The target is the glyoxalase/bleomycin resistance protein/dioxygenase of Nitrososphaera viennensis.

Target sequence: MSTKIFVNLPVKDLKKTMEFFGNLGFGFNPMFTDENAACMVISEDIYAMLLTEKFFKSFIPGREICDSSKSTESLVALSLESRAKVDEMIKKAVAAGGSEYREAQDYGWMYGRAFQDINGHIWKPFYADMDSAPEEMKKGSKATAGNLKKKKRVFQTFKYPDHPALAAASSFQLAMVLCDEEEDDAGAQACPLPLIPVTTSLMP

Starting nanobody, numbered sequentially along the chain: QVQLQESGGGLVQAGGSLRLSCAASGNISGINSMGWYRQAPGKEREFVAGISGSYAQYADSVKGRFTISRDNAKNTVYLQMNSLKPEDTAVYYCAAADRSIMTEYWGQGTQVTVSS

Predicted complex (target, then binder):
Amino acid sequence: MSTKIFVNLPVKDLKKTMEFFGNLGFGFNPMFTDENAACMVISEDIYAMLLTEKFFKSFIPGREICDSSKSTESLVALSLESRAKVDEMIKKAVAAGGSEYREAQDYGWMYGRAFQDINGHIWKPFYADMDSAPEEMKKGSKATAGNLKKKKRVFQTFKYPDHPALAAASSFQLAMVLCDEEEDDAGAQACPLPLIPVTTSLMP
Amino acid sequence: QVQLQESGGGLVQAGGSLRLSCAASGNISGINSMGWYRQAPGKEREFVAGISGSYAQYADSVKGRFTISRDNAKNTVYLQMNSLKPEDTAVYYCAAADRSIMTEYWGQGTQVTVSS
Repeated sequence: MSTKIFVNLPVKDLKKTMEFFGNLGFGFNPMFTDENAACMVISEDIYAMLLTEKFFKSFIPGREICDSSKSTESLVALSLESRAKVDEMIKKAVAAGGSEYREAQDYGWMYGRAFQDINGHIWKPFYADMDSAPEEMKKGSKATAGNLKKKKRVFQTFKYPDHPALAAASSFQLAMVLCDEEEDDAGAQACPLPLIPVTTSLMP
Repeated sequence: QVQLQESGGGLVQAGGSLRLSCAASGNISGINSMGWYRQAPGKEREFVAGISGSYAQYADSVKGRFTISRDNAKNTVYLQMNSLKPEDTAVYYCAAADRSIMTEYWGQGTQVTVSS
């Protein structure tokens, strides 16, 4: 059993938005897709619900939808398998009518870019090479060389405060969150913030 | 709980037609969409057609040959399958979705066999 996430995003034109993300390679679950909403499959248990603005507003009586042309409420970061996949997604997003948002961030072991979709929502594809990560992070990211286990985990759970390597992984998670506040500025080393206790929410 | 009962499957020659039916019963007030999937031997289950309100969707492999419709009074969805091909041979499953609780319901399946 696993928790699923359905991130609800308002869109101005549902058909055009489905075409945009379809061109990026995303699929849709047709049983939760109609003229008011589309269920975009990001991965197993991870979805984005693209809602017409009228339908989105029906869930937030008394509230207004954020004007994504002028402000940003959230960033959606997507881990990808390689730097080439990050570059490919940005190229496809621009070709489909989106735009690149700010310059690439390259920390050697982590590489990230961003695009605005046709609705103004910001997406941040990134790649993290855990084999090149700081020594502390390698303890939690090593995988067998076997075919079954060649993929690396993007996130590590940890028991705070026992592991500096997990602190570095949490700094990576904090960097994803803190990228909202960087706004083209020097916030990368601000990732020394104390660990976000993600593991405490997973423990009964 | 929602129960789905398929009917109308069978054996038909290539070029022929079949009409599948799926009746929904139980706590169906939350069902927003109904549709059909199919699974051929050794293959993964794949989407065929779905309907929500008047919004209909079709897999590319069946567009122009299959038509989905819904009778709300009977809580029944239909799949009209024309110009059938041997590659349409599969077990056809009725599916229903309740978006308010993010739940899918499945029928037991009905066999469709298209002989050449």

All structures and binding effects described here are computed, not measured.

## Variant 1: G35W/R99F

In CDR1, G35 only grazes target M31. In CDR3, R99 lies against target F32 and F55 and forms a salt bridge with D34. With both replaced, computed binding goes down. W35 reaches target P30 and M31, and F99 spreads over F32, T33, D34, A37 and F55. However, the salt bridge disappears and binder F47 and Y55 lose their contacts, so the added bulk may disturb the neighboring fit.

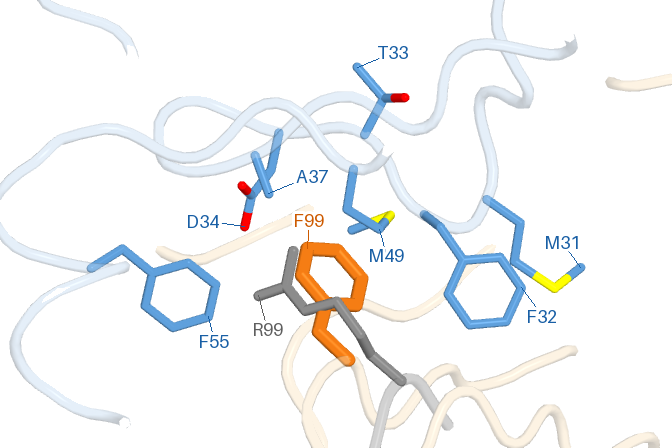
R99F beside target F32, D34 and F55, with the old side chain gray, the new one orange and target residues blue. Dashes in these pictures mark polar contacts in a single prediction; only those that persist from model to model count as bonds in the text.

## Variant 2: S33A/Y55F/Q57R/M102F

S33 in CDR1 hydrogen-bonds to the backbone of target M31. In CDR2, Y55 rests on target D34 and E35, while Q57 bonds to the P30 and T33 backbone. M102 in CDR3 touches target F6 and F32. This variant underperforms in silico. F102 adds target M49, but F55 disengages and the hydrogen bonds from binder positions 33 and 57 vanish, probably outweighing that gain.

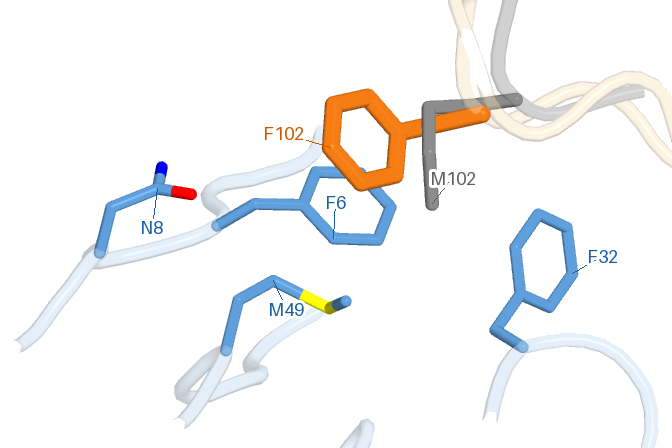
M102F near target F6, F32 and M49.

## Variant 3: S33G/A95Y/A96W/R99F

The S33 hydrogen bond and R99 salt bridge are replaced along with two CDR3 alanines that skim target M31. The calculation disfavors the combination. The pose shifts: Y95 meets target M31 and F99 covers F32, D34 and A37, but G33 and W96 make no lasting contact. The new packing apparently cannot replace two polar anchors.

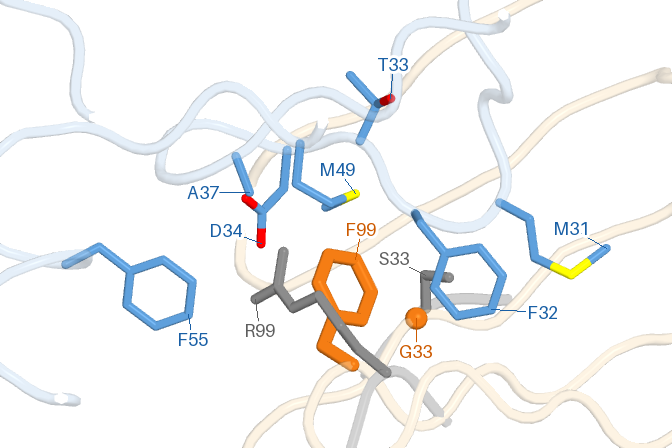
R99F and S33G near target M31, F32 and D34.

## Variant 4: S33D/D98G

S33 bonds to the target M31 backbone, whereas D98 in CDR3 hardly reaches F32. These replacements are expected to reduce affinity sharply, and no reliable pose emerges. Aspartate may be repelled by target D34, or glycine may loosen CDR3.

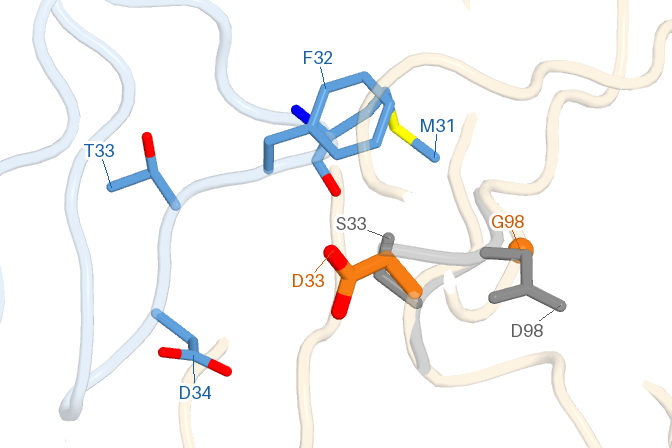
S33D and D98G laid onto the parent's pose, near target M31, F32 and D34.

## Variant 5: A95V/E104M

In CDR3, A95 sits at the edge of target M31 and E104 leans on F32. Computed binding goes up, and this variant becomes the parent. V95 now presses on target M31, and M104 touches both M31 and F32. Fuller nonpolar cover of these two hydrophobic side chains is the likely benefit, though neither replacement is tested alone.

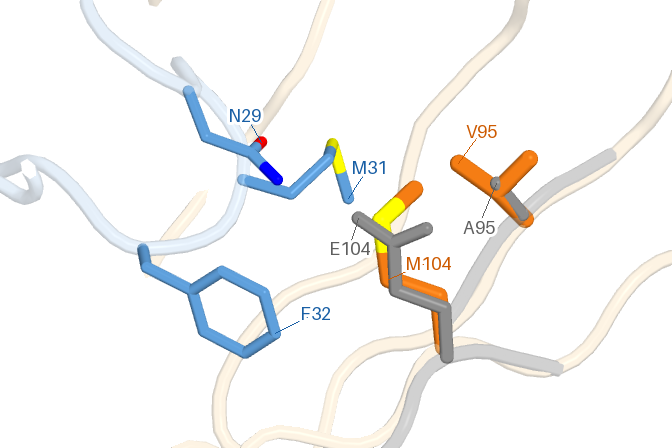
E104M and A95V near target M31 and F32, with the old binder laid onto the new pose.

## Variant 6: Y55F/R99W

Y55 contacts target D34 and E35, and R99 contacts F32 and pairs with D34. The change is predicted to be harmless but no improvement, so the parent stays. F55 keeps both contacts and adds target T33. W99 covers target M31 through D34 and hydrogen-bonds to the M31 backbone, which may offset the lost salt bridge.

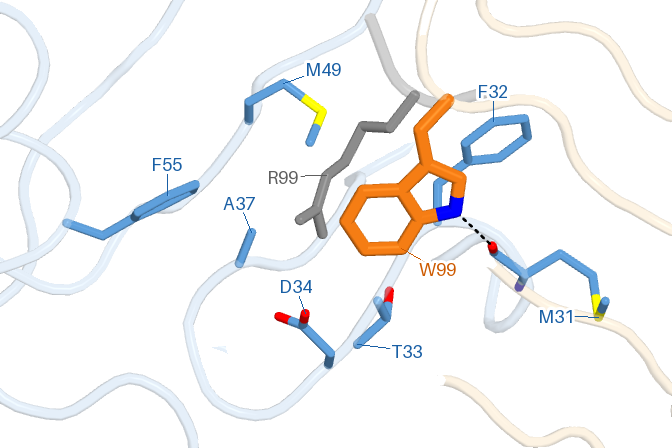
R99W beside target M31, F32, T33 and D34.

## Variant 7: D98N/R99L

D98 has only a glancing contact with target F32, while R99 supplies the salt bridge to D34. The pair is predicted to be harmful. The pose moves, N98 stays peripheral, and L99 touches target F32 and F55. Unlike tryptophan, leucine has no side-chain hydrogen bond to offer in exchange, a plausible reason for the decline.

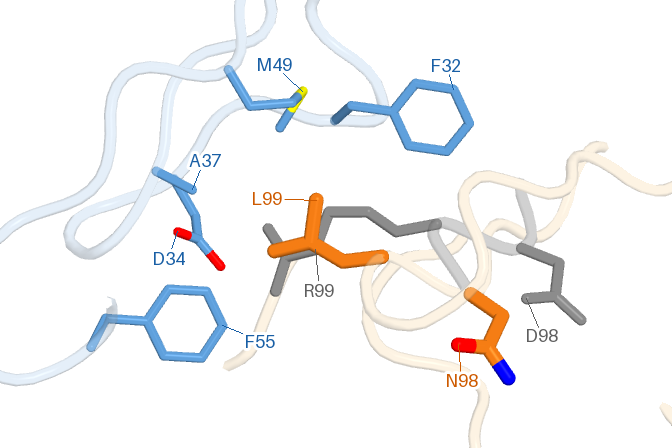
R99L and D98N near target F32, D34 and F55.

## Variant 8: Q57M/V95Y

Q57 bonds to the backbone of target P30 and T33, and V95 sits against M31. Computed binding goes down steeply, with no dependable pose. Methionine cannot reproduce the glutamine's hydrogen bonds, and tyrosine may be too large for the valine's place.

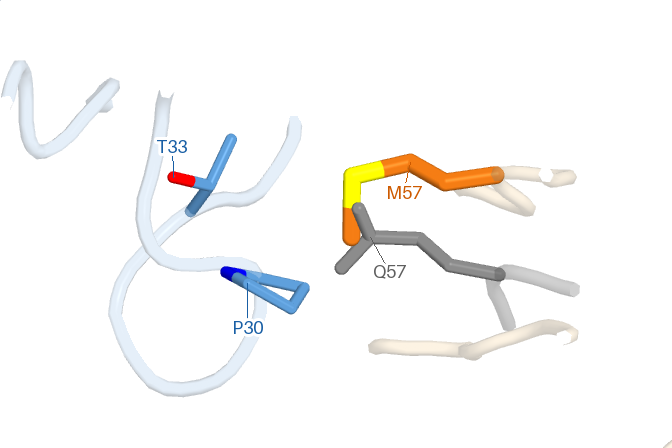
Q57M beside target P30 and T33.

## Variant 9: S52E/Y55V/V95H/T103N

S52 in CDR2 and T103 in CDR3 brush target D34 and F32, respectively. Y55 lies on target D34 and E35, and V95 on M31. The variant is strongly disfavored by the calculation and finds no convincing placement. One suspect among the four is glutamate, which brings negative charge toward the target's acidic pair.

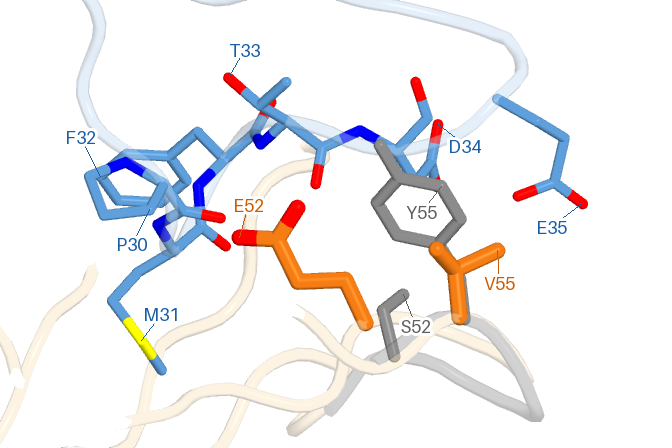
S52E and Y55V laid onto the parent's pose, near target D34 and E35.

## Variant 10: S52E/Q57I/V95I/T103K

The lightly engaged S52 and T103 change together with Q57, which bonds to the target backbone, and V95, which touches target M31. A large reduction in affinity is expected, and the pose is unresolved. Charge repulsion at binder position 52 and lost hydrogen bonds at 57 could both contribute.

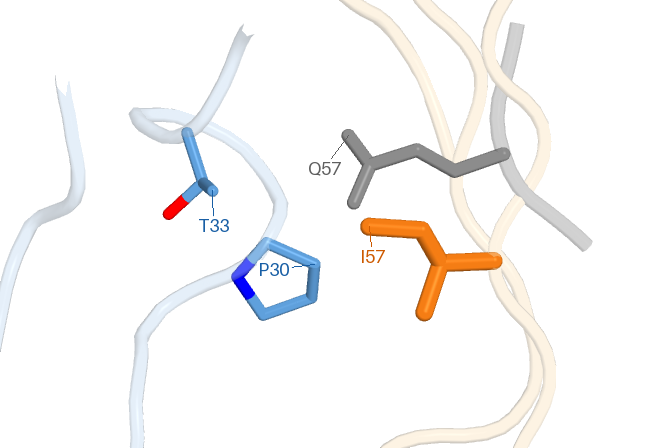
Q57I beside target P30 and T33.

## Variant 11: Y55H/Q57G/A97L/T103W

Y55 and Q57 hold the target loop between P30 and E35. In CDR3, A97 nestles against target M31 and F32, and T103 just reaches F32. In silico the variant underperforms badly, yielding no trustworthy complex. Glycine removes the glutamine's bonds, and leucine may crowd a space suited to alanine.

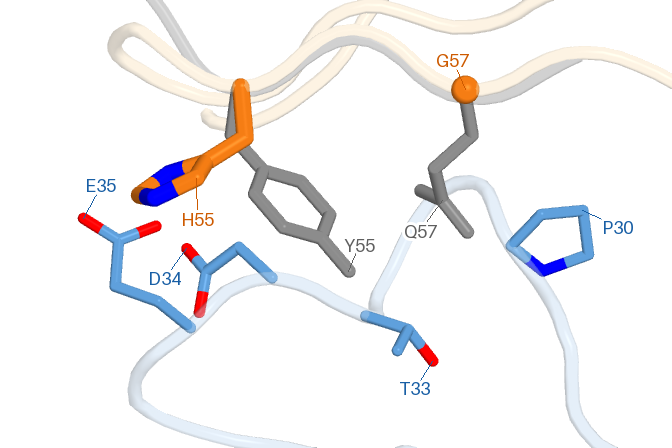
Y55H and Q57G laid onto the parent's pose, near target P30, T33, D34 and E35.

## Variant 12: S52R/A97L/D98W/M102L

S52 and D98 are marginal contacts, A97 meets target M31 and F32, and M102 spans F6, F32 and M49. The set is predicted to be very harmful. Without a credible pose the cause is uncertain, but three enlarged side chains could obstruct the target loop.

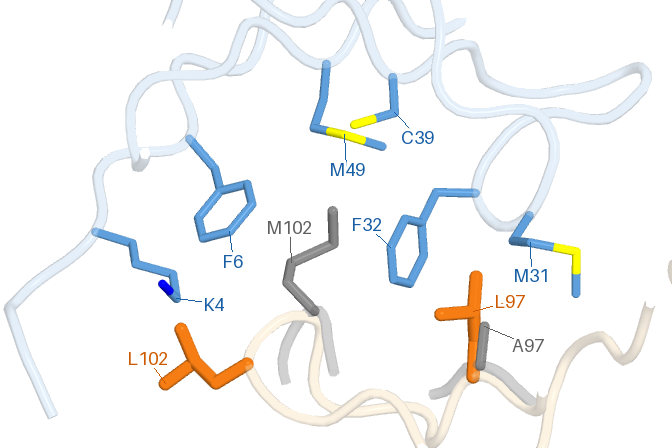
M102L and A97L laid onto the parent's pose, near target F6, M31, F32 and M49.

## Variant 13: S33F/R99K

S33 hydrogen-bonds to the target M31 backbone, and R99 pairs with D34. Computed binding drops far below the parent's, and no pose is reliable. Lysine keeps the positive charge, so suspicion leans toward the phenylalanine, which is bulky and lacks serine's hydroxyl.

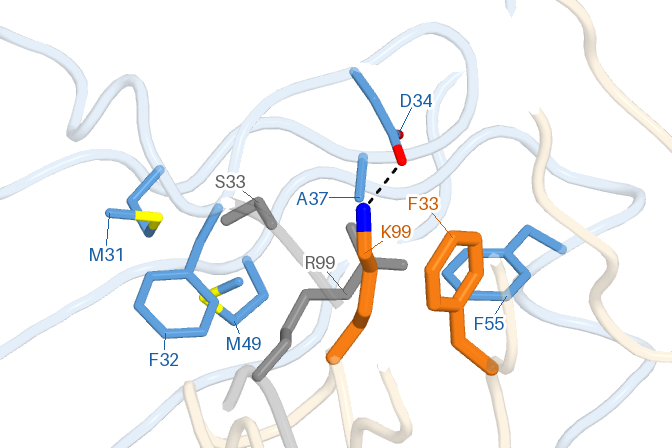
R99K and S33F near target M31, F32 and D34.

## Variant 14: Y55W/A96L/R99W/M104E

Y55 rests on target D34 and E35, A96 has no stable contact, R99 engages F32 and D34, and M104 covers M31 and F32. These replacements are expected to enhance affinity, and the variant becomes the parent. W55 keeps the tyrosine's contacts, and L96 stays off the target. W99 bonds to the target M31 backbone and lies across F32, T33, D34 and A37, while the restored E104 hydrogen-bonds to N29. Those two bonds may help, but variant 6 also carries W99 without a gain, so it cannot take sole credit.

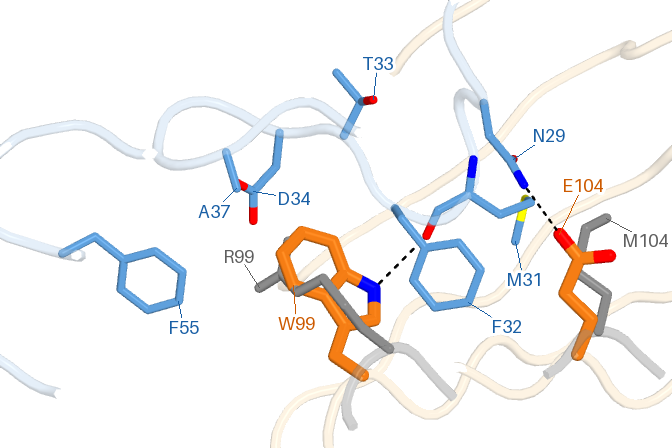
R99W and M104E near target N29, M31, F32 and D34.

## Variant 15: W55F/V95A/D98N/E104M

W55 contacts target D34 and E35, V95 contacts M31, D98 grazes F32, and E104 bonds to N29. The calculation disfavors this variant. F55 retains its contacts and M104 covers target M31 and F32, but A95 largely withdraws from M31. Hydrogen bonds from binder 104 to target N29 and from S52 to D34 also disappear, and these losses probably add up.

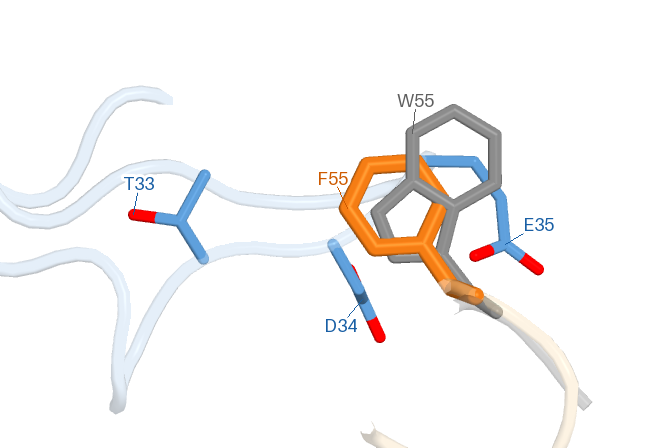
W55F beside target T33, D34 and E35.

## Variant 16: S33L/G35N/V95I/A97S

All four original residues face target M31: S33 bonds to its backbone, G35 skims it, and V95 and A97 sit against it. The variant underperforms by a wide margin in silico. S97 gains a bond to that backbone and I95 keeps its contact, but L33 instead touches target F32 and D34. W99 loses its hydrogen bond and moves toward target F55 and F59, suggesting that leucine displaces it from the loop.

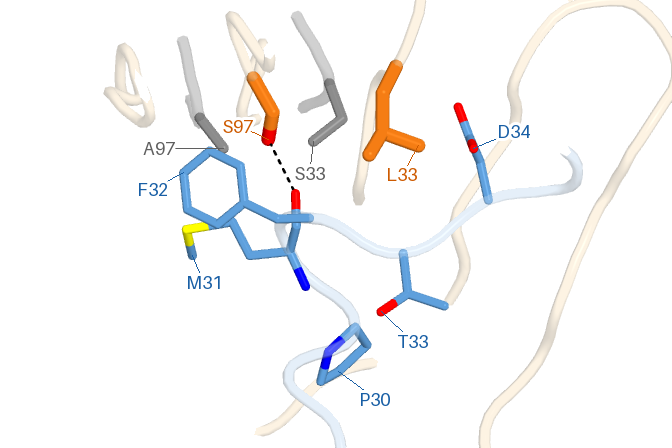
S33L and A97S near target M31, F32 and D34.

## The resulting design

Variant 14 is the best overall, differing from the start by Y55W/A95V/A96L/R99W. Its predicted binding is far better than the starting nanobody's, with moderate confidence in the modelled interface.

Final sequence: QVQLQESGGGLVQAGGSLRLSCAASGNISGINSMGWYRQAPGKEREFVAGISGSWAQYADSVKGRFTISRDNAKNTVYLQMNSLKPEDTAVYYCVLADWSIMTEYWGQGTQVTVSS

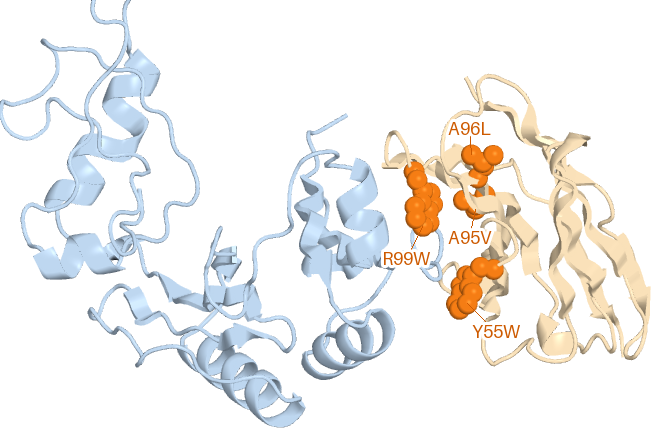
The final complex, with the target pale blue, the binder pale orange and the changed side chains as orange spheres.

The predictions favor a binder that grips the target's N29–E35 loop, covering its hydrophobic side chains while hydrogen-bonding to its backbone. Framework F47 and Y37 meet target P30 and M31. Compact V95 and A97 fit against M31, and flexible M102 reaches target F6, F32 and M49. At binder position 99, tryptophan offers both a broad ring and a hydrogen-bond donor, and appears in better-performing variants than phenylalanine or leucine does.

The favored polar contacts are binder S33 and Q57 to the loop backbone, S52 to target D34, and E104 to target N29. A large aromatic at binder 55 covers target D34 and E35. Every variant replacing S33 or Q57 fares worse, though always alongside other changes. With the same caveat, the predictions argue against acidic residues at 33 or 52, anything larger than valine at 95 or alanine at 97, and extra packing bought at the cost of backbone hydrogen bonds.